Minibinder variants against a cold-shock DNA-binding protein

The target was a protein of the cold-shock DNA-binding family from Hyphomicrobiales, or possibly one domain of it. Its binding site was a sheet of strands rich in aromatic side chains, bordered by polar and charged loops.

Target sequence: MTIGTVKFFNATKGFGFIQPDDGAADVFVHISAVERAGMRTIVEGQKLSFDVVRDNRSGKSAAENLQAA

Starting minibinder, 77 residues: SFSMKTIAIALLLTVLFDSPEELTVSEERHDRLAEKIYNKYVKNSNLSYNEKFDVIDKHAKKVLEELIKEKKAEENQ

A model of the two together, with the target as the first chain:
Amino acid sequence: MTIGTVKFFNATKGFGFIQPDDGAADVFVHISAVERAGMRTIVEGQKLSFDVVRDNRSGKSAAENLQAA
Amino acid sequence: SFSMKTIAIALLLTVLFDSPEELTVSEERHDRLAEKIYNKYVKNSNLSYNEKFDVIDKHAKKVLEELIKEKKAEENQ
Repeated sequence: MTIGTVKFFNATKGFGFIQPDDGAADVFVHISAVERAGMRTIVEGQKLSFDVVRDNRSGKSAAENLQAA
Repeated sequence: SFSMKTIAIALLLTVLFDSPEELTVSEERHDRLAEKIYNKYVKNSNLSYNEKFDVIDKHAKKVLEELIKEKKAEENQ
């Protein structure tokens, strides 16, 4: 579980990035993860908790299990 | 802020997330495909920021179509 701040989110293109509070690399977030969390959207500056999960399709990490922090 | 190369990587990933097909692409290949889009259409362009987004998105979708064809060709031999 990681705490971070939404760096930006483009709902039209369906993605954004979350900046972890611990200084780790920014984490890609897809709009499907936002919807699965029951959130209408996320916005720049929003604090969230999330898991960093490696996606098998690309081998890249993505944010999952978003919750309000 | 993010570089447009990073945006190309993210948009290609977004397109893969949206795909109805189960595609697997190595991390290195994904990055190379995204970098080719950036280098060919974005790097030296006079496009606005929003136009660059749209060009990357358009070509990422074309890359997805080629990956689907490749997968189907492998299944059919």

The binder laid its first helix across target Phe8, Phe15, Phe17, Phe28 and His30. A loop and the second helix met the target stretch from Arg57 to Lys60, and the third helix faced target Lys13. All structures and outcomes were computed, and none was measured in an experiment. Each mutant was built on and compared with the working design, meaning the best one so far.

Mutant 1 carried T14L in the first helix, where binder Thr14 rested against target His30. Under T14L, predicted affinity fell sharply. The mutant could not be placed reliably on the target, so there were no contacts to explain the loss, and threonine stayed.

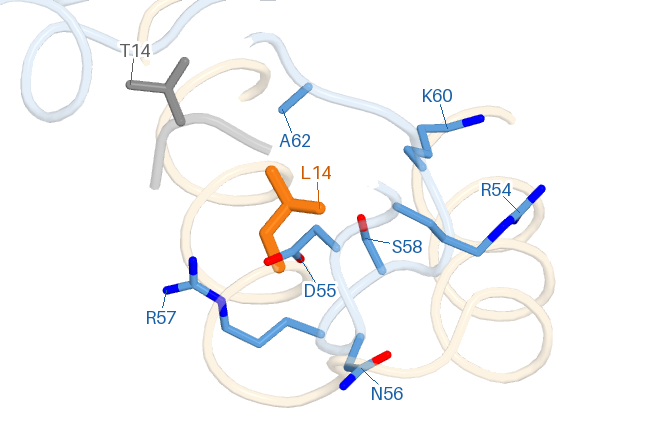
T14L overlaid on the earlier pose near target Asp55, Arg57 and Lys60, with the old side chain gray, the new one orange and target residues blue. Only one of the repeated predictions is pictured each time, with dashes for its possible hydrogen bonds; the text counts only contacts that most of the models share.

Mutant 2 carried A10Y. Binder Ala10, in the first helix, sat among target Phe15, Phe17 and Phe28. In the model, A10Y appeared to leave the binder worse at binding, and it was dropped. Tyrosine reached target Lys60 in place of Phe15, and binder Glu27 lost its backbone hydrogen bond to target Ser58. The large ring probably nudged the binder out of position.

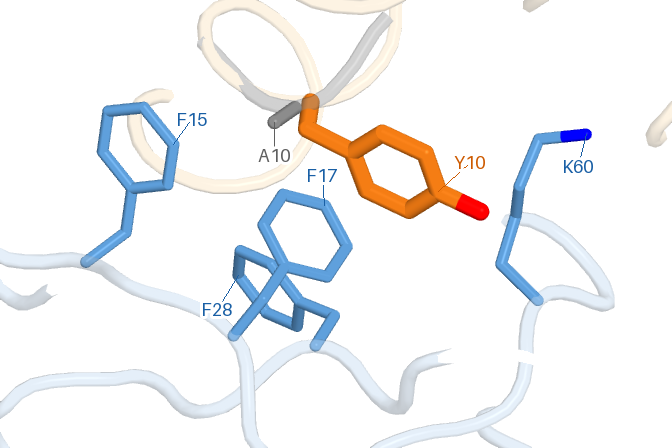
A10Y with target Phe15, Phe17, Phe28 and Lys60.

Mutant 3 carried F17I. Binder Phe17, late in the first helix, touched target Phe28, His30, Asp55 and Arg57. The replacement was predicted to benefit binding and entered the working design. Isoleucine gave up target Asp55 and a backbone hydrogen bond to Arg57, while binder Phe53 gained target Phe8. A smaller hydrophobic side chain may have let the helix settle better.

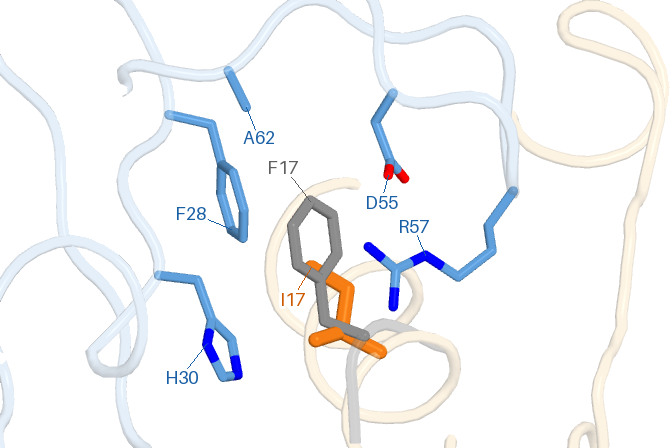
F17I with target Phe28, His30, Asp55 and Arg57.

Mutant 4 carried L13M, at a first-helix leucine lying against target Phe28 and Lys60. L13M made predicted binding much stronger and was kept. Methionine held the same partners, while binder Ile9 picked up target Lys60 and binder Leu16 engaged target Arg57 and Ser58, at the cost of some packing elsewhere along the helix. The flexible, unbranched chain likely fitted better between ring and lysine.

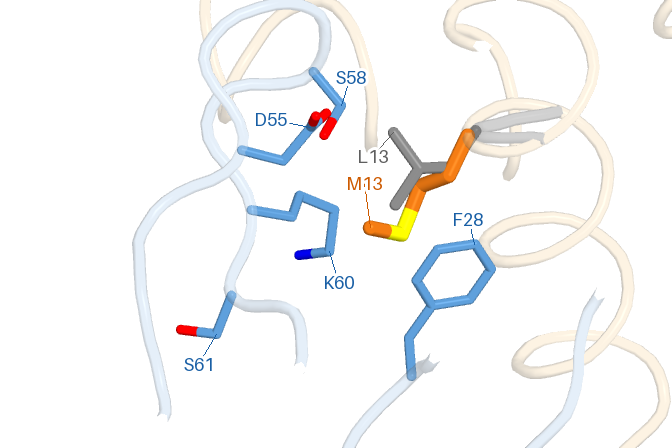
L13M with target Phe28, Asp55, Ser58 and Lys60.

Mutant 5 carried A10I, at the binder alanine facing target Phe15, Phe17 and Phe28. Its predicted affinity was flagged as far lower, and alanine stayed. No dependable bound arrangement emerged. Taken with A10Y, this suggested little room here, perhaps least for a side chain branched near the backbone.

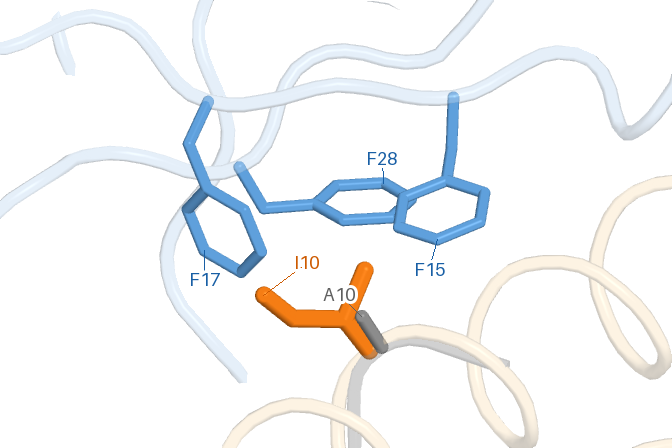
A10I overlaid on the earlier pose, with target Phe15, Phe17 and Phe28.

Mutant 6 carried D18Y. Binder Asp18, at the end of the first helix, hydrogen-bonded to target His30. Under D18Y, computed affinity went down steeply, and aspartate was retained. Tyrosine still touched the histidine but made no hydrogen bond, so packing apparently could not substitute for the polar pairing.

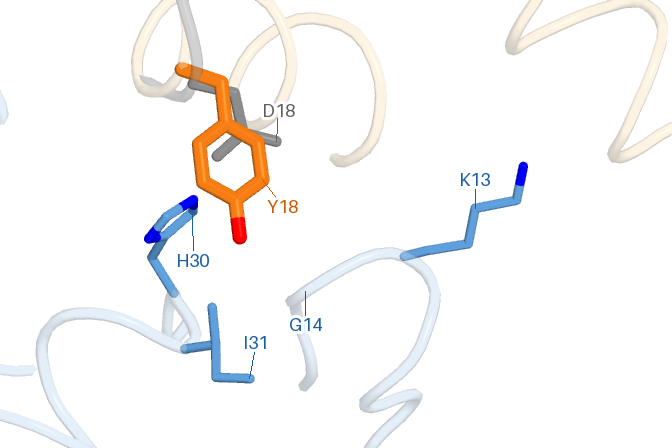
D18Y with target Lys13, Gly14, His30 and Ile31.

Mutant 7 combined V25Y, F53I and D57E. In the binder loop, Val25 shared a backbone hydrogen bond with target Arg57. In the third helix, Phe53 touched target Lys13 and Phe15, and binder Asp57 formed a salt bridge with that lysine. In the model, the set left the binder much worse at binding, and it was discarded. The backbone bond and salt bridge survived, but binder Ile53 did not reach target Phe15, and binder Ile17 and Glu21 lost target Asp55 and Arg57, respectively. No single replacement could be blamed.

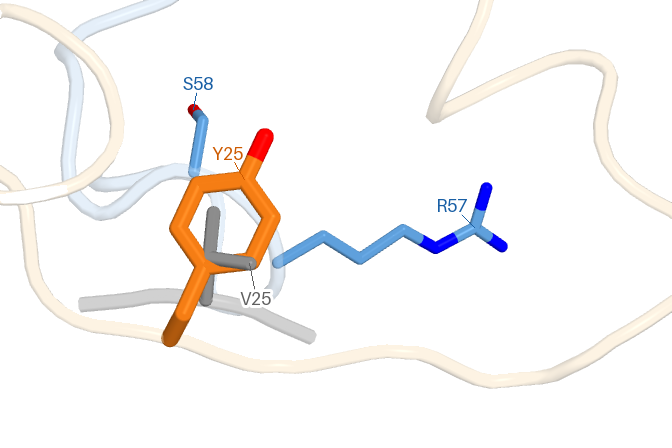
V25Y with target Arg57 and Ser58.

Mutant 8 carried V25I, at the loop valine bonded to target Arg57. Applied to this binder, it was predicted to be roughly neutral and was not adopted. The bond persisted, presumably because it ran between backbones and a slightly larger side chain did not disturb it.

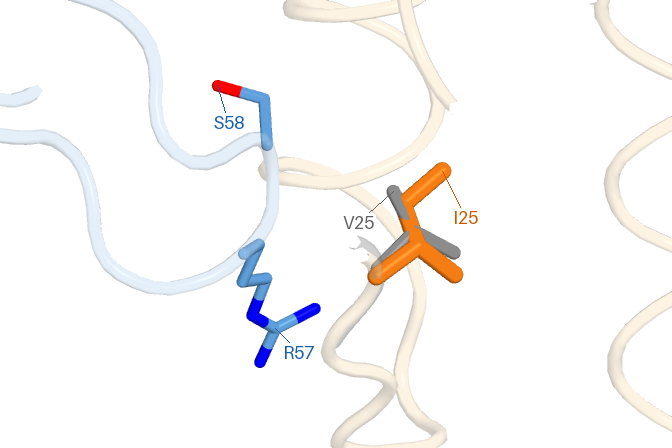
V25I with target Arg57 and Ser58.

Mutant 9 combined S1Q, T14L and V25I. Binder Ser1 had no lasting partner, while Thr14 and Val25 met target His30 and Arg57, respectively. Together they made modelled binding weaker and were set aside. Binder Gln1 stayed free, Ile25 kept the backbone bond, and Leu14 lay against target Lys13 and Phe15 instead of His30. The earlier single replacements made T14L the likeliest cause.

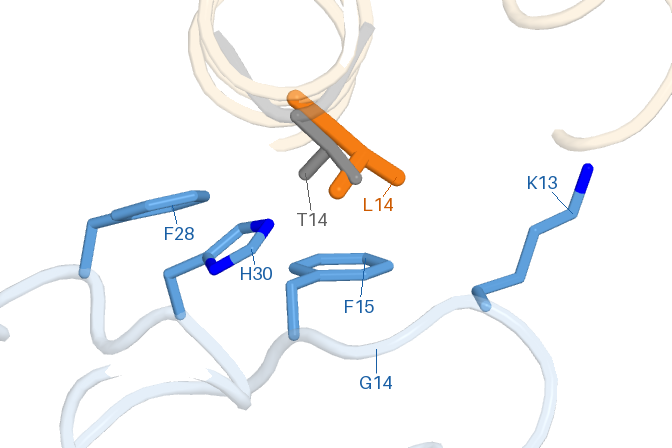
T14L with target Lys13, Phe15, Phe28 and His30.

Mutant 10 carried H30W. Binder His30, in the second helix, leaned on target Ser58 and Lys60. Predicted affinity registered a large drop, so histidine stayed. Tryptophan kept only the serine, and binder Ile9 also lost target Lys60, suggesting that the larger ring disrupted the packing around that lysine.

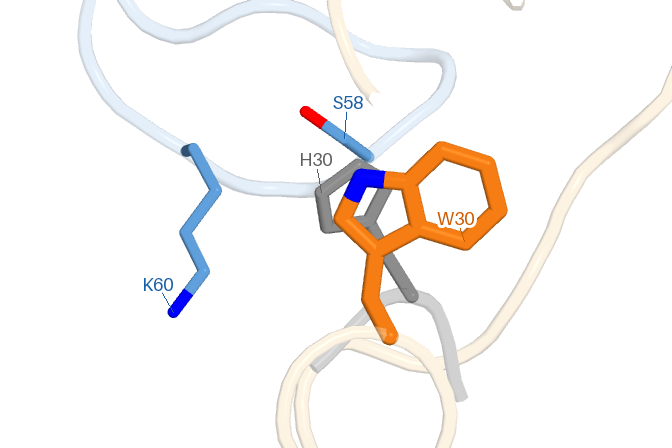
H30W with target Ser58 and Lys60.

Mutant 11 carried V25W, at the loop position whose backbone paired with target Arg57. Under V25W, expected affinity fell heavily, and valine remained. Tryptophan kept the bond and added target Ser58, but binder Ser19 lost its hydrogen bond to target Arg57, and binder Ile17 gained one while leaving target Asp55. The bulk may have distorted the loop.

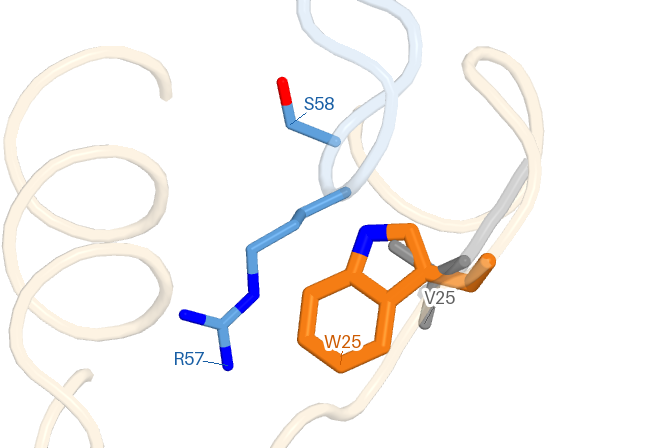
V25W with target Arg57 and Ser58.

Mutant 12 carried M13Q, at the binder methionine between target Phe28 and Lys60. In the model, it appeared to leave the binder worse at binding and was not kept. Glutamine traded target Lys60 for Ser58 and hydrogen-bonded to target Asp55 and the Ser61 backbone. Those bonds probably did not repay the cost of taking an amide out of water.

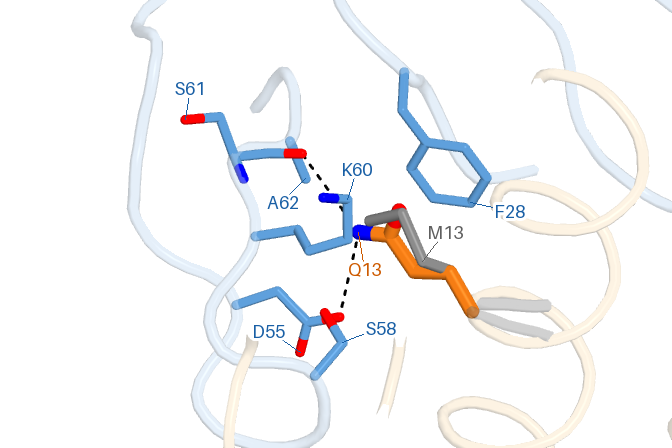
M13Q with target Phe28, Asp55, Ser58, Lys60 and Ser61.

Mutant 13 combined F2T, L16K and D57E. Binder Phe2, ahead of the first helix, covered target Lys7, Phe8, Phe17 and Asp26. Binder Leu16 met target Arg57 and Ser58, and binder Asp57 paired with target Lys13. The set was predicted to be very detrimental and was dropped. Binder Thr2 hydrogen-bonded to target Lys7 and Asp26 but lost Phe8, binder Lys16 only grazed target Arg57, and binder Glu57 kept the salt bridge. Lost hydrophobic cover and repulsion between lysine and arginine were plausible but inseparable causes.

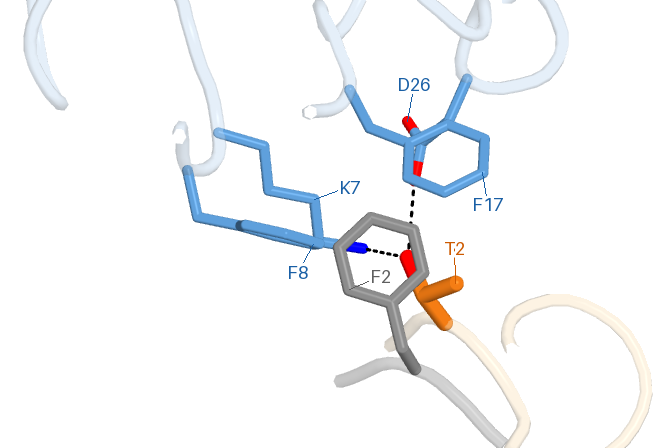
F2T with target Lys7, Phe8, Phe17 and Asp26.

Mutant 14 carried I7A, at a first-helix isoleucine that only brushed target Phe8. I7A made predicted binding much weaker, and isoleucine stayed. Alanine had no stable contact, and binder Phe2 lost target Lys7 and Asp26. The isoleucine may have braced this end of the binder despite its slight direct contact.

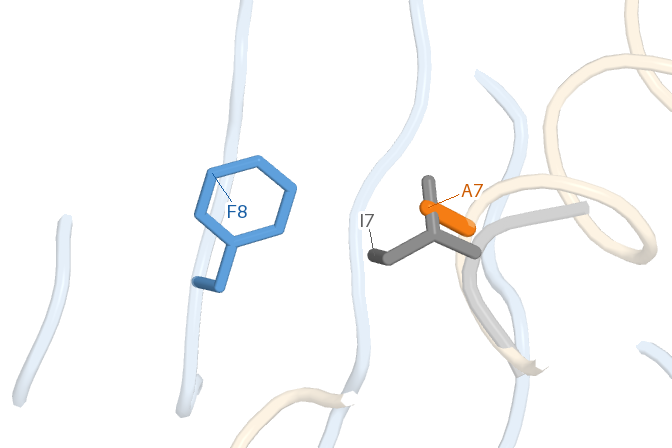
I7A with target Phe8.

Mutant 15 carried F53I alone, at the third-helix ring touching target Lys13 and Phe15. Computed affinity was marked as up, and F53I joined the working design. Isoleucine kept only the lysine, but binder Ile7 gained target Phe15, and binder Leu11 and Asp54 engaged target Lys13, while some contacts with target Asp55 and Arg57 lapsed. The smaller residue may have let its neighbours draw closer. This pointed to V25Y, D57E or the combination as the trouble in mutant 7.

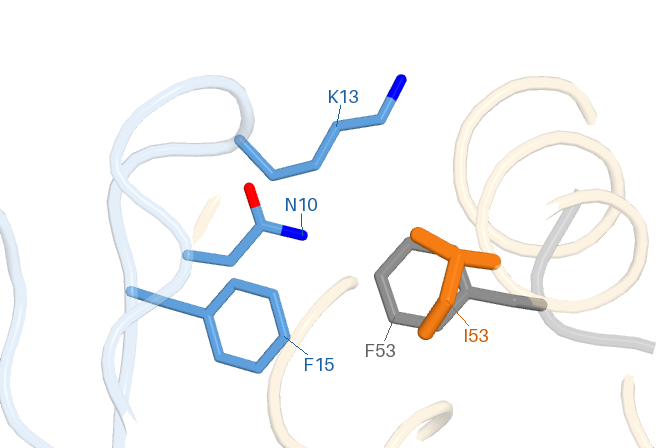
F53I with target Asn10, Lys13 and Phe15.

Mutant 16 combined T6W, M13F and T14L in the first helix. The old residues touched, in turn, target Phe17, target Phe28 and Lys60, and target His30. Under these replacements, predicted affinity fell greatly, and none was kept. No trustworthy complex was obtained. Enlarging all three side chains may have crowded the helix face.

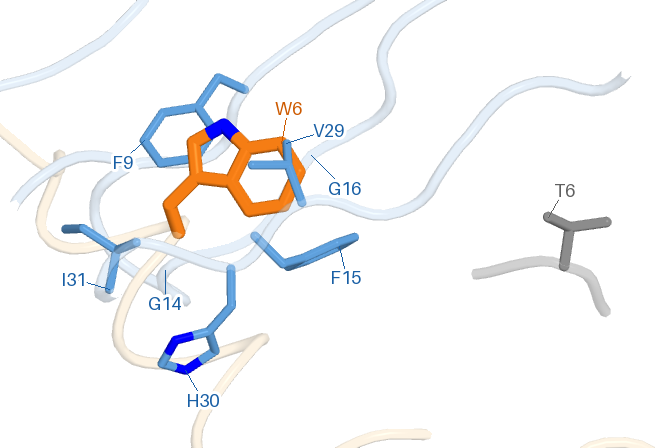
T6W overlaid on the earlier pose, with target Phe9, Phe15 and His30.

Mutant 17 carried E74K, far along the third helix, where binder Glu74 had no regular target partner. In the model, it left the binder about as good as before and was not adopted. Lysine found no partner either, which likely explained why reversing the charge mattered little.

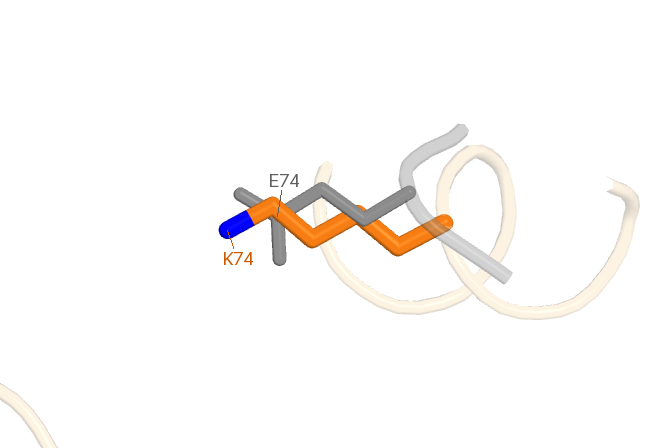
E74K, with no target residue close enough to draw.

Mutant 18 carried A10G, removing the binder methyl group that faced target Phe15, Phe17 and Phe28. It was predicted to be about neutral, and the working design was unchanged. Glycine hardly reached the rings, but binder Ile17 regained target Asp55, and binder Ser19 and Glu21 regained backbone hydrogen bonds to target Arg57. Gains and losses may have cancelled.

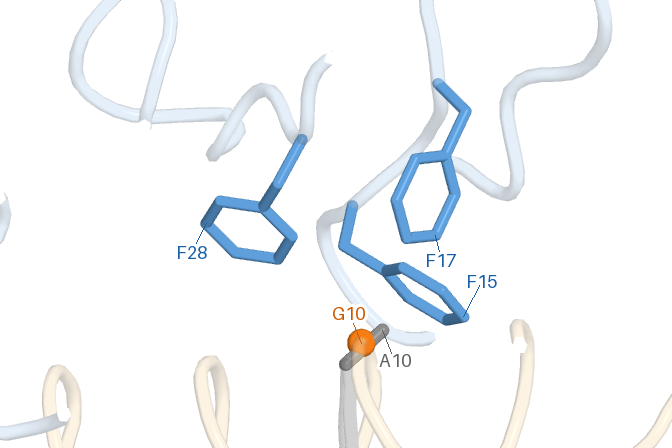
A10G with target Phe15, Phe17 and Phe28.

Mutant 19 combined T6K, A10G and E22D. Binder Thr6 touched target Phe17, binder Ala10 faced the aromatic cluster, and Glu22 in the binder loop had no lasting partner. The set made predicted binding stronger and was kept. Binder Lys6 held target Phe17 and added a salt bridge to target Asp26, while binder Asp22 just skimmed target Arg57. The contacts gained with A10G alone reappeared, though binder Thr14 left target His30. Since glycine alone was neutral, the salt bridge was a plausible contributor, but T6K was never isolated.

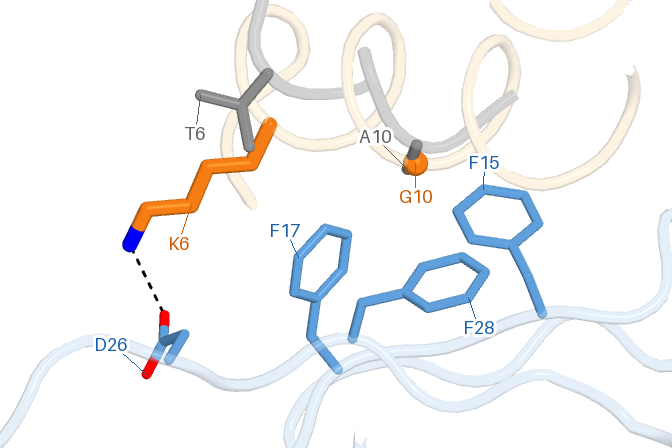
A10G and T6K with target Phe15, Phe17, Asp26 and Phe28.

Mutant 19 ranked highest in the series. It carried T6K, A10G, L13M, F17I, E22D and F53I, had a confidently modelled interface, and was predicted to bind far better than the starting design.

Final sequence: SFSMKKIAIGLLMTVLIDSPEDLTVSEERHDRLAEKIYNKYVKNSNLSYNEKIDVIDKHAKKVLEELIKEKKAEENQ

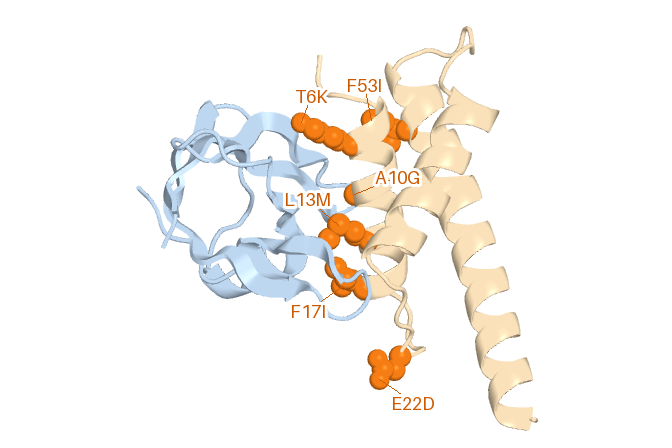
The whole final complex, with the target pale blue, the binder pale orange and side chains that differ from the start as orange spheres.

Against this target, the predictions favored a closely fitted, mostly hydrophobic helix over the aromatic sheet. Binder Phe2, Ile7, Leu11 and Leu16 lined that surface, with flexible methionine preferred at position 13, isoleucine over phenylalanine at 17 and at 53 in the third helix, and alanine or glycine at 10. Around the rim, they favored complementary polar groups: binder Asp18 for target His30, binder Glu27 and Asp31 for target Lys60, binder Asp54 and Asp57 for target Lys13, and possibly binder Lys6 for target Asp26. Binder His30 suited the space beside target Lys60, and the binder loop held target Arg57 through its backbone, with valine or isoleucine at 25.

The predictions argued against tyrosine or isoleucine at binder position 10, leucine at 14, tyrosine at 18, and tryptophan at 25 or 30. They also disfavored trimming binder Ile7 to alanine or placing polar glutamine at 13, even though glutamine added hydrogen bonds.